# Nanobody design against a DUF473 domain-containing protein from Methanotorris

Target sequence: MRIIALAGISPHALSELIKNHIKTLNLKSADNLLALKSVDVGDFVFITSVVKDDIIPGTEGIIGRIRKISIIHQKTPPEVSEERECVVGKVQIEMIGFGTCVDIAEMEVLSPLILDVVMKSIY

Starting nanobody, numbered sequentially along the chain: QVQLQESGGGLVQAGGSLRLSCAASGSISSIASWTWYRQAPGKQREWVATMLDDGTTYYASSVEGRFTLSRDNAKNTVYLQMNSLKPEDTAVYYCNLYQDRKRYWGQGTQVTVSS

The two are predicted to dock like this:
Amino acid sequence: MRIIALAGISPHALSELIKNHIKTLNLKSADNLLALKSVDVGDFVFITSVVKDDIIPGTEGIIGRIRKISIIHQKTPPEVSEERECVVGKVQIEMIGFGTCVDIAEMEVLSPLILDVVMKSIY
Amino acid sequence: QVQLQESGGGLVQAGGSLRLSCAASGSISSIASWTWYRQAPGKQREWVATMLDDGTTYYASSVEGRFTLSRDNAKNTVYLQMNSLKPEDTAVYYCNLYQDRKRYWGQGTQVTVSS
Repeated sequence: MRIIALAGISPHALSELIKNHIKTLNLKSADNLLALKSVDVGDFVFITSVVKDDIIPGTEGIIGRIRKISIIHQKTPPEVSEERECVVGKVQIEMIGFGTCVDIAEMEVLSPLILDVVMKSIY
Repeated sequence: QVQLQESGGGLVQAGGSLRLSCAASGSISSIASWTWYRQAPGKQREWVATMLDDGTTYYASSVEGRFTLSRDNAKNTVYLQMNSLKPEDTAVYYCNLYQDRKRYWGQGTQVTVSS
């Protein structure tokens, strides 16, 4: 299956997703926020602790289904910082199973990382 | 640099078999991965099968049980044995090699399956 990757996800978040079969991820990286703009509720995603540039054929991860997406603009109090706004992507993921990356289908700069993935097991 | 050459395509009747070859020249890494894609006219390119560096193989559900990957390390060649061919398998088949964060493509070989 051709699937968008969420990369560099903390091992702790992955462990909780595996344990509970559902988890809301808070995504702040530019790469993951860009990925969220390319998916909808009901779509599958490949989730890994491996950072984007280190994903290769053979990389294993979680195949999840998106249940909810929201993009939240948070403002830093003006007195603390000149950075006045940051973006957080909240995505609720239902765990479907484990998968393996078999090729990098798209790896363009400033684009979502798109993988060809095979499902190894349903959990 | 690496150069890939596919061969073994042709015309075959439904139910028949073909063996595709992808021969690589140049510097091949021991951790390279080999992938076959196919593309039918007017369709997007479709992943078919992958062999990882350790010899592990994966297949698209549409070909699993009918297609088999193998490798001859002495010749730096991978093979795609295609059995029980269907008209839906008609496409140009492309070999792809992934190593050192680079993808290398062959020129493709035509497979045509008549009913």

All structures and binding effects described here were predicted by computation, and none was measured.

## T35I

With T35I in CDR1, predicted binding was essentially unchanged. The binder's Thr35 had only grazed target Val102 and Asp103, whereas isoleucine packed against Asp103. Binder Arg101 gained a salt bridge to target Asp54, but binder Tyr37 lost its hydrogen bond to target Asp116, so gains and losses may have cancelled. The starting design remained the reference, the best design so far.

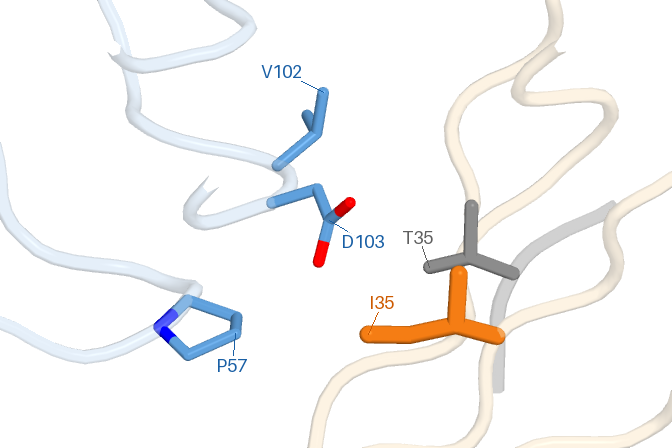
T35I near target Pro57, Val102 and Asp103, with the old side chain gray, the new one orange and target residues blue. Only one of the repeated predictions is pictured each time, with dashes for its possible hydrogen bonds; the description keeps to bonds found in a majority of the models.

## T50L and R101L

Combining T50L in CDR2 with R101L in CDR3 gave a variant predicted to bind far worse. Binder Thr50 had packed on target Val102 and hydrogen-bonded to its backbone. Binder Arg101 had lain against target Asp53, forming a salt bridge and a hydrogen bond to its backbone. Leucine side chains can supply none of these polar interactions, although either replacement could have caused the loss. No reliable pose emerged, and both were dropped.

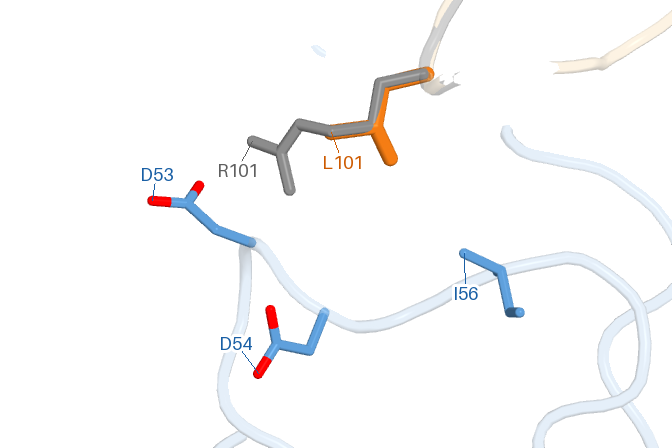
R101L near target Asp53, Asp54 and Ile56, with the variant overlaid on the reference pose.

## T50I and Y58H

The modelled interface deteriorated sharply with T50I and Y58H, both in CDR2. Isoleucine kept the branched shape of binder Thr50 but lacked its hydroxyl. Histidine offered a smaller, more polar ring than binder Tyr58, which had covered target Thr100, Val102 and Val118. The variant could not be placed with confidence and was discarded, leaving each replacement's share unknown.

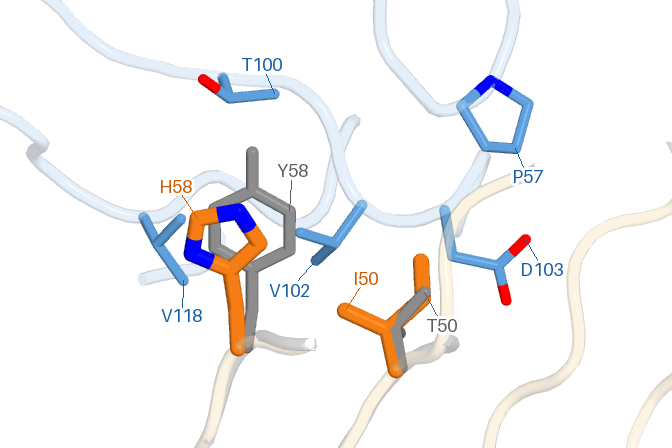
Y58H and T50I overlaid on the reference pose, near target Pro57, Thr100, Val102, Asp103 and Val118.

## S33A and R101F

A variant carrying S33A in CDR1 and R101F was predicted to bind much worse. Binder Ser33 had rested on target Pro57, and alanine removed its hydroxyl. Phenylalanine put an uncharged ring where binder Arg101 had paired with target Asp53. Losing that charge was a plausible cause, but the pose was uncertain and the effects were inseparable. Neither replacement was kept.

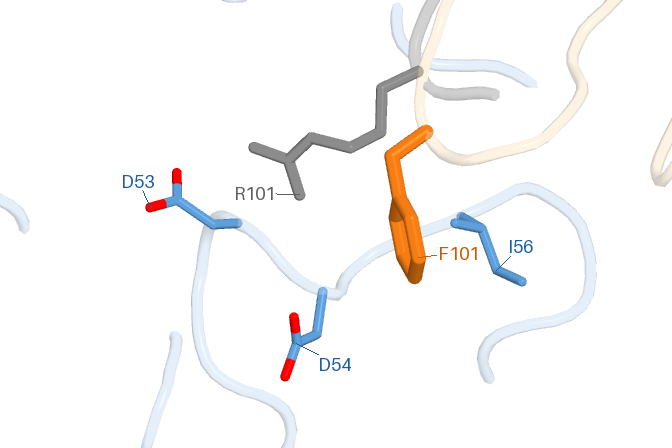
R101F beside target Asp53, Asp54 and Ile56.

## N96T

N96T, at the base of CDR3, was predicted to bind better. Both asparagine and threonine made only marginal contact with target Asp103, so direct contacts did not explain the gain. Binder Arg101 acquired a salt bridge to target Asp54, as it had with T35I, but here binder Tyr37 kept its hydrogen bonds. Threonine suits β-strands and may have helped position the loop. This variant became the reference.

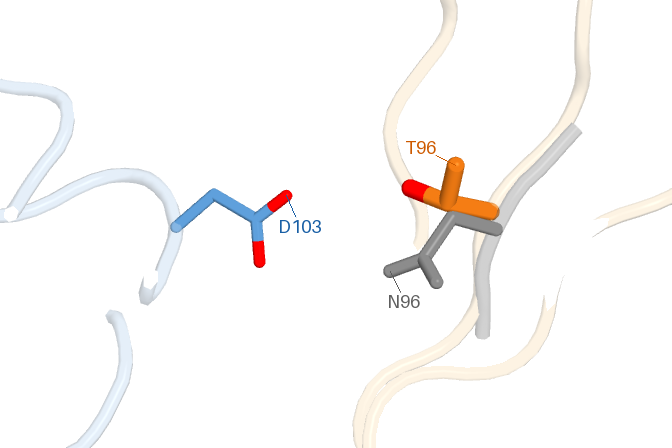
N96T beside target Asp103.

## Y58E

Y58E made the modelled interface deteriorate severely. Like the binder's tyrosine, glutamate touched target Val102 and Val118, and it added a salt bridge to target Lys120. The valines were probably better served by a broad aromatic ring than by a carboxylate, which is costly to withdraw from water. The new charge pair did not compensate, and Tyr58 stayed.

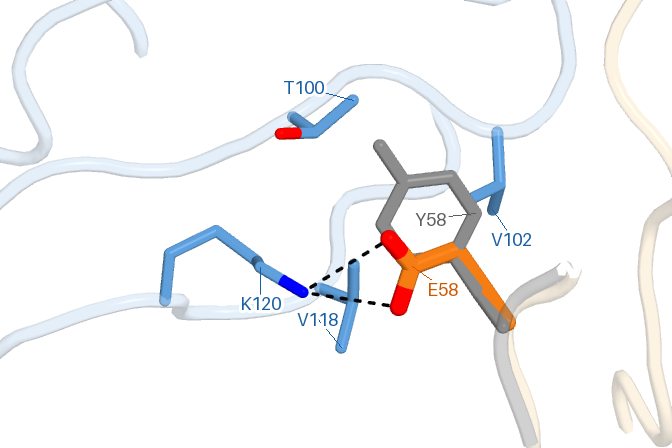
Y58E among target Thr100, Val102, Val118 and Lys120.

## R101Y and K102Y

Predicted binding was far worse when R101Y and K102Y were introduced together in CDR3. In the reference, binder Arg101 engaged target Asp53 and formed a salt bridge with Asp54, while binder Lys102 merely brushed target Met107. The tyrosines removed positive charge near an acidic patch. Arginine's richer contacts made its loss the likelier cause, though this was not isolated. The variant had no dependable pose and was set aside.

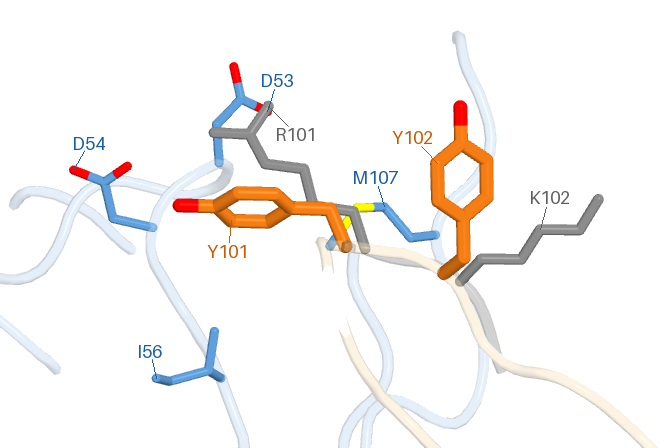
R101Y and K102Y near target Asp53, Asp54, Ile56 and Met107.

## T50F

On its own, T50F was predicted to bind far worse. Binder Thr50 had fitted against target Val102, and with phenylalanine no convincing complex was obtained. The site probably had little room for a larger, wholly nonpolar side chain, a reading consistent with the leucine and isoleucine variants. Threonine was retained.

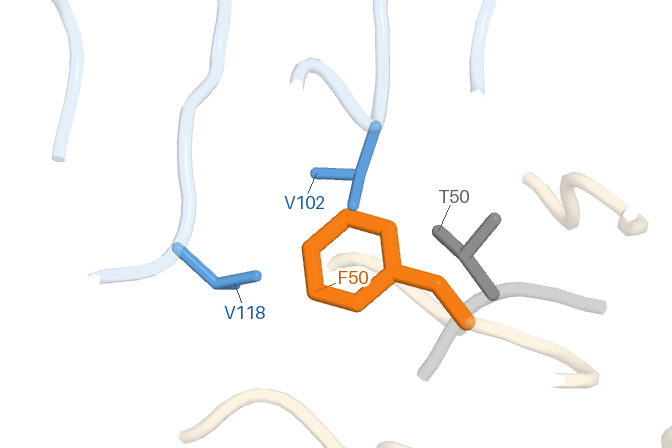
T50F beside target Val102 and Val118.

## L52F

The CDR2 replacement L52F caused a large deterioration in the modelled interface. Binder Leu52 had packed on target Pro57 and Gly58, where glycine lets a partner approach the backbone closely. Phenylalanine preserved hydrophobicity, so its size and rigid shape were the likelier problem, though the pose was too uncertain to show a clash. The reference kept leucine.

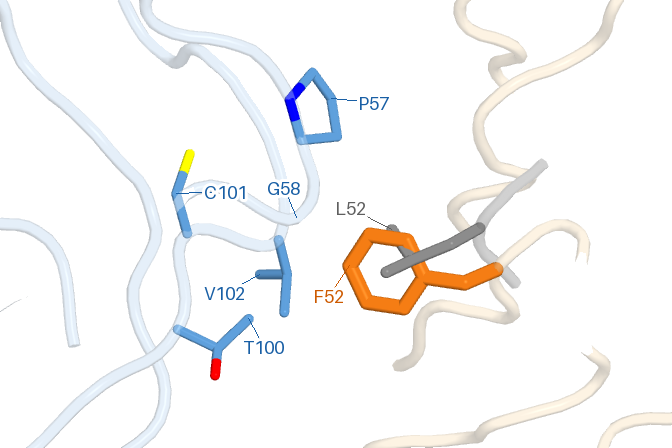
L52F near target Pro57, Gly58, Thr100, Cys101 and Val102.

## R103M

R103M in CDR3 left predicted binding about level with the reference. Binder Arg103 had formed a salt bridge with target Asp103, hydrogen-bonded to the backbone of Ile104 and packed on Ala105. The variant adopted a different pose, with methionine against target Met1, Phe44 and Met119. The tie therefore did not show that the charge was dispensable at the original site, and the replacement was not adopted.

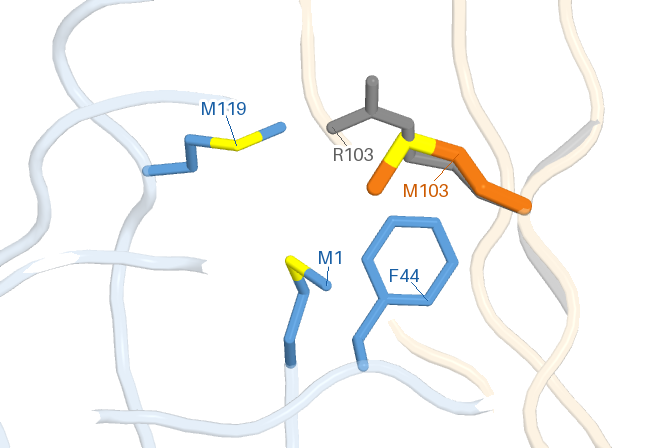
R103M near target Met1, Phe44 and Met119, with the earlier binder overlaid on the new pose.

## S33I

The S33I variant was predicted to bind much worse. Binder Ser33 had sat against target Pro57, and a bulky, branched isoleucine left the complex without a well-defined pose. Crowding or loss of the hydroxyl could have been responsible, and the earlier alanine variant, which also altered Arg101, could not distinguish the two. Serine remained.

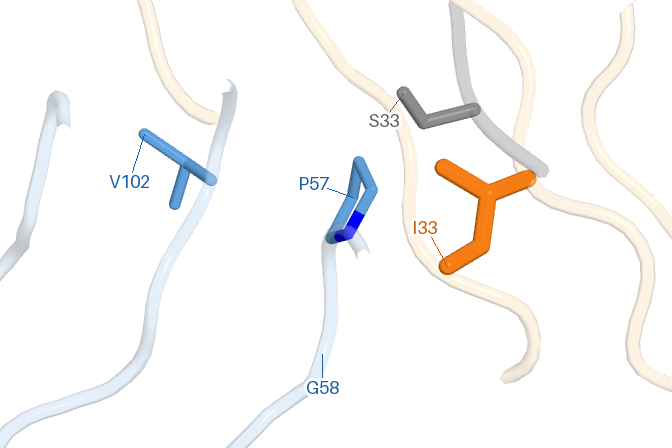
S33I near target Pro57, Gly58 and Val102.

## T50M and L52R

Pairing T50M with L52R made the modelled interface deteriorate greatly. Methionine lengthened the binder side chain facing target Val102, while arginine brought length and charge to the nonpolar contact with target Pro57 and Gly58. No trustworthy pose was found. The result fitted limited space at both positions without implicating either alone, and the pair was rejected.

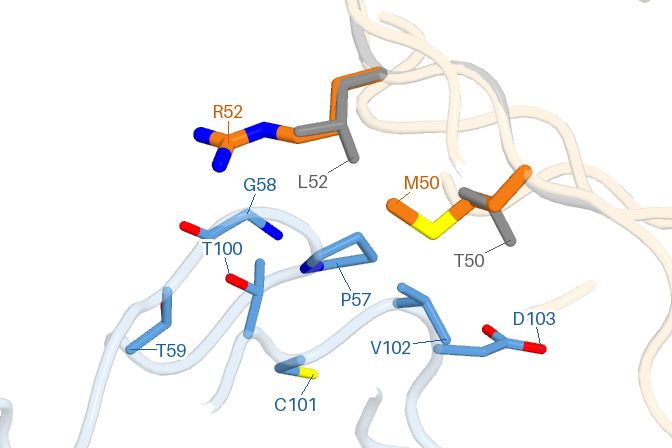
T50M and L52R overlaid on the reference pose, near target Pro57 to Thr59 and Thr100 to Asp103.

## T35E and R101N

With T35E and R101N, the binder was predicted to bind far worse. Glutamate placed a negative charge at a position that had bordered target Asp103. Asparagine, although polar, lacked the reach and charge that binder Arg101 had offered target Asp53 and Asp54. Either change could have spoiled the charge match. The pose was unresolved, and neither was carried forward.

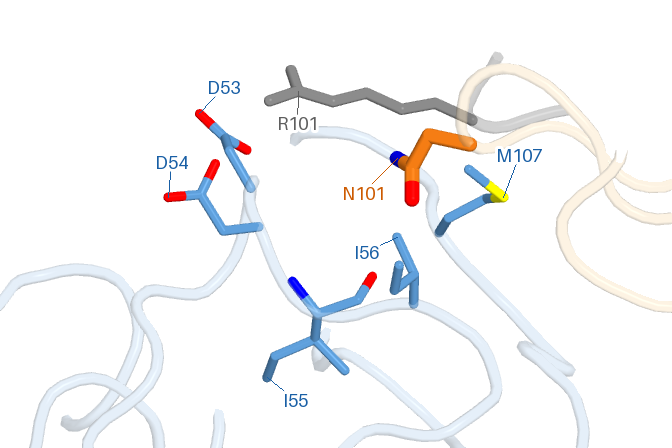
R101N overlaid on the reference pose, near target Asp53, Asp54, Ile55, Ile56 and Met107.

## I31N and D53P

The modelled interface improved with I31N in CDR1 and D53P in CDR2. Neither binder position touched the target consistently, before or after, so contacts offered no explanation. Proline might have stiffened CDR2, or removing the binder's aspartate might have eased repulsion from the acidic target surface, but asparagine could equally have contributed. Both replacements joined N96T in the new reference.

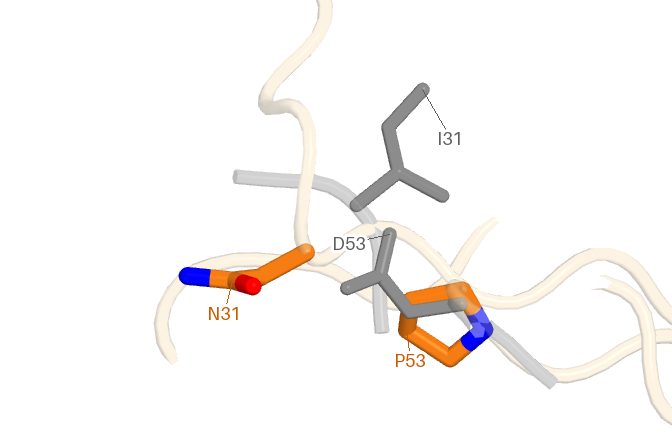
I31N and D53P, with no target residue near enough to be drawn.

## T35I and Y58T

T35I together with Y58T was predicted to bind much worse, and the binder's placement became uncertain. Binder Thr35 had packed on target Asp103, and binder Tyr58 on target Thr100, Val102 and Val118. Because T35I alone had been neutral in the starting design, suspicion fell mainly on the loss of the tyrosine ring, which a short threonine was unlikely to make up for. The reference was unchanged.

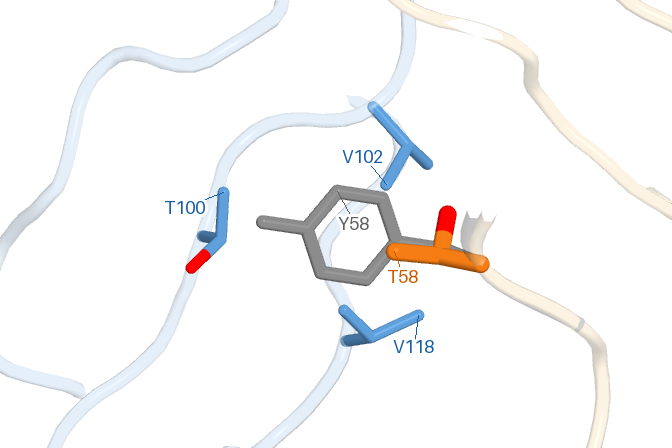
Y58T overlaid on the reference pose, near target Thr100, Val102 and Val118.

## R103K

The R103K variant was predicted to bind better. Lysine preserved the salt bridge to target Asp103 and the hydrogen bond to the Ile104 backbone, while giving up arginine's packing and backbone hydrogen bond at target Ala105. Contacts alone did not account for the gain, though the slimmer charged group may have fitted more easily. The replacement was kept.

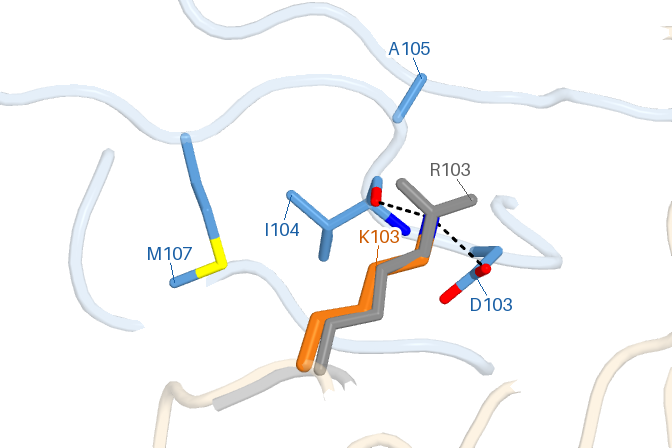
R103K near target Asp103, Ile104, Ala105 and Met107.

## The resulting design

The best design carried I31N, D53P, N96T and R103K. It was predicted to bind far better than the start, with a confidently modelled interface.

Final sequence: QVQLQESGGGLVQAGGSLRLSCAASGSISSNASWTWYRQAPGKQREWVATMLPDGTTYYASSVEGRFTLSRDNAKNTVYLQMNSLKPEDTAVYYCTLYQDRKKYWGQGTQVTVSS

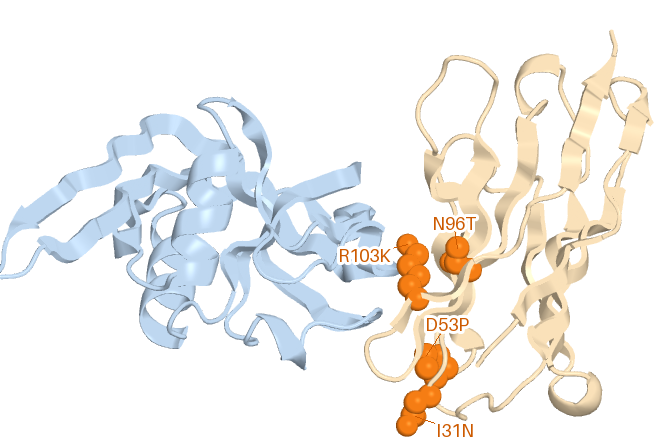
The final complex, with the target pale blue, the binder pale orange and side chains that differ from the start as orange spheres.

## What the predictions favored

The predictions favored closely fitting side chains over the target's nonpolar surface. Target Val102 and Val118 were covered by the binder's aromatic Trp47 and Tyr58, while the small, polar Thr50 hydrogen-bonded to the Val102 backbone. Target Pro57 was met by binder Ser33, Leu52 and Tyr98, the last also reaching target Ile56, Ile104 and Met107.

The target's acidic residues were matched by positive charges and hydrogen-bond donors: binder Arg101 at Asp53 and Asp54, binder Lys103 at Asp103, and binder Tyr37 at Asp103 and Asp116. Trp47, Tyr37 and Tyr98 were never replaced, so their importance was inferred from contacts alone.

The modelled results argued against enlarging binder positions 33, 50 or 52, or giving up the ring of Tyr58, even for a salt bridge. Every variant lacking Arg101 also fared much worse, although each carried another replacement. The predicted gains came from keeping this core intact, exchanging arginine for lysine at binder position 103, and changing residues with little or no target contact.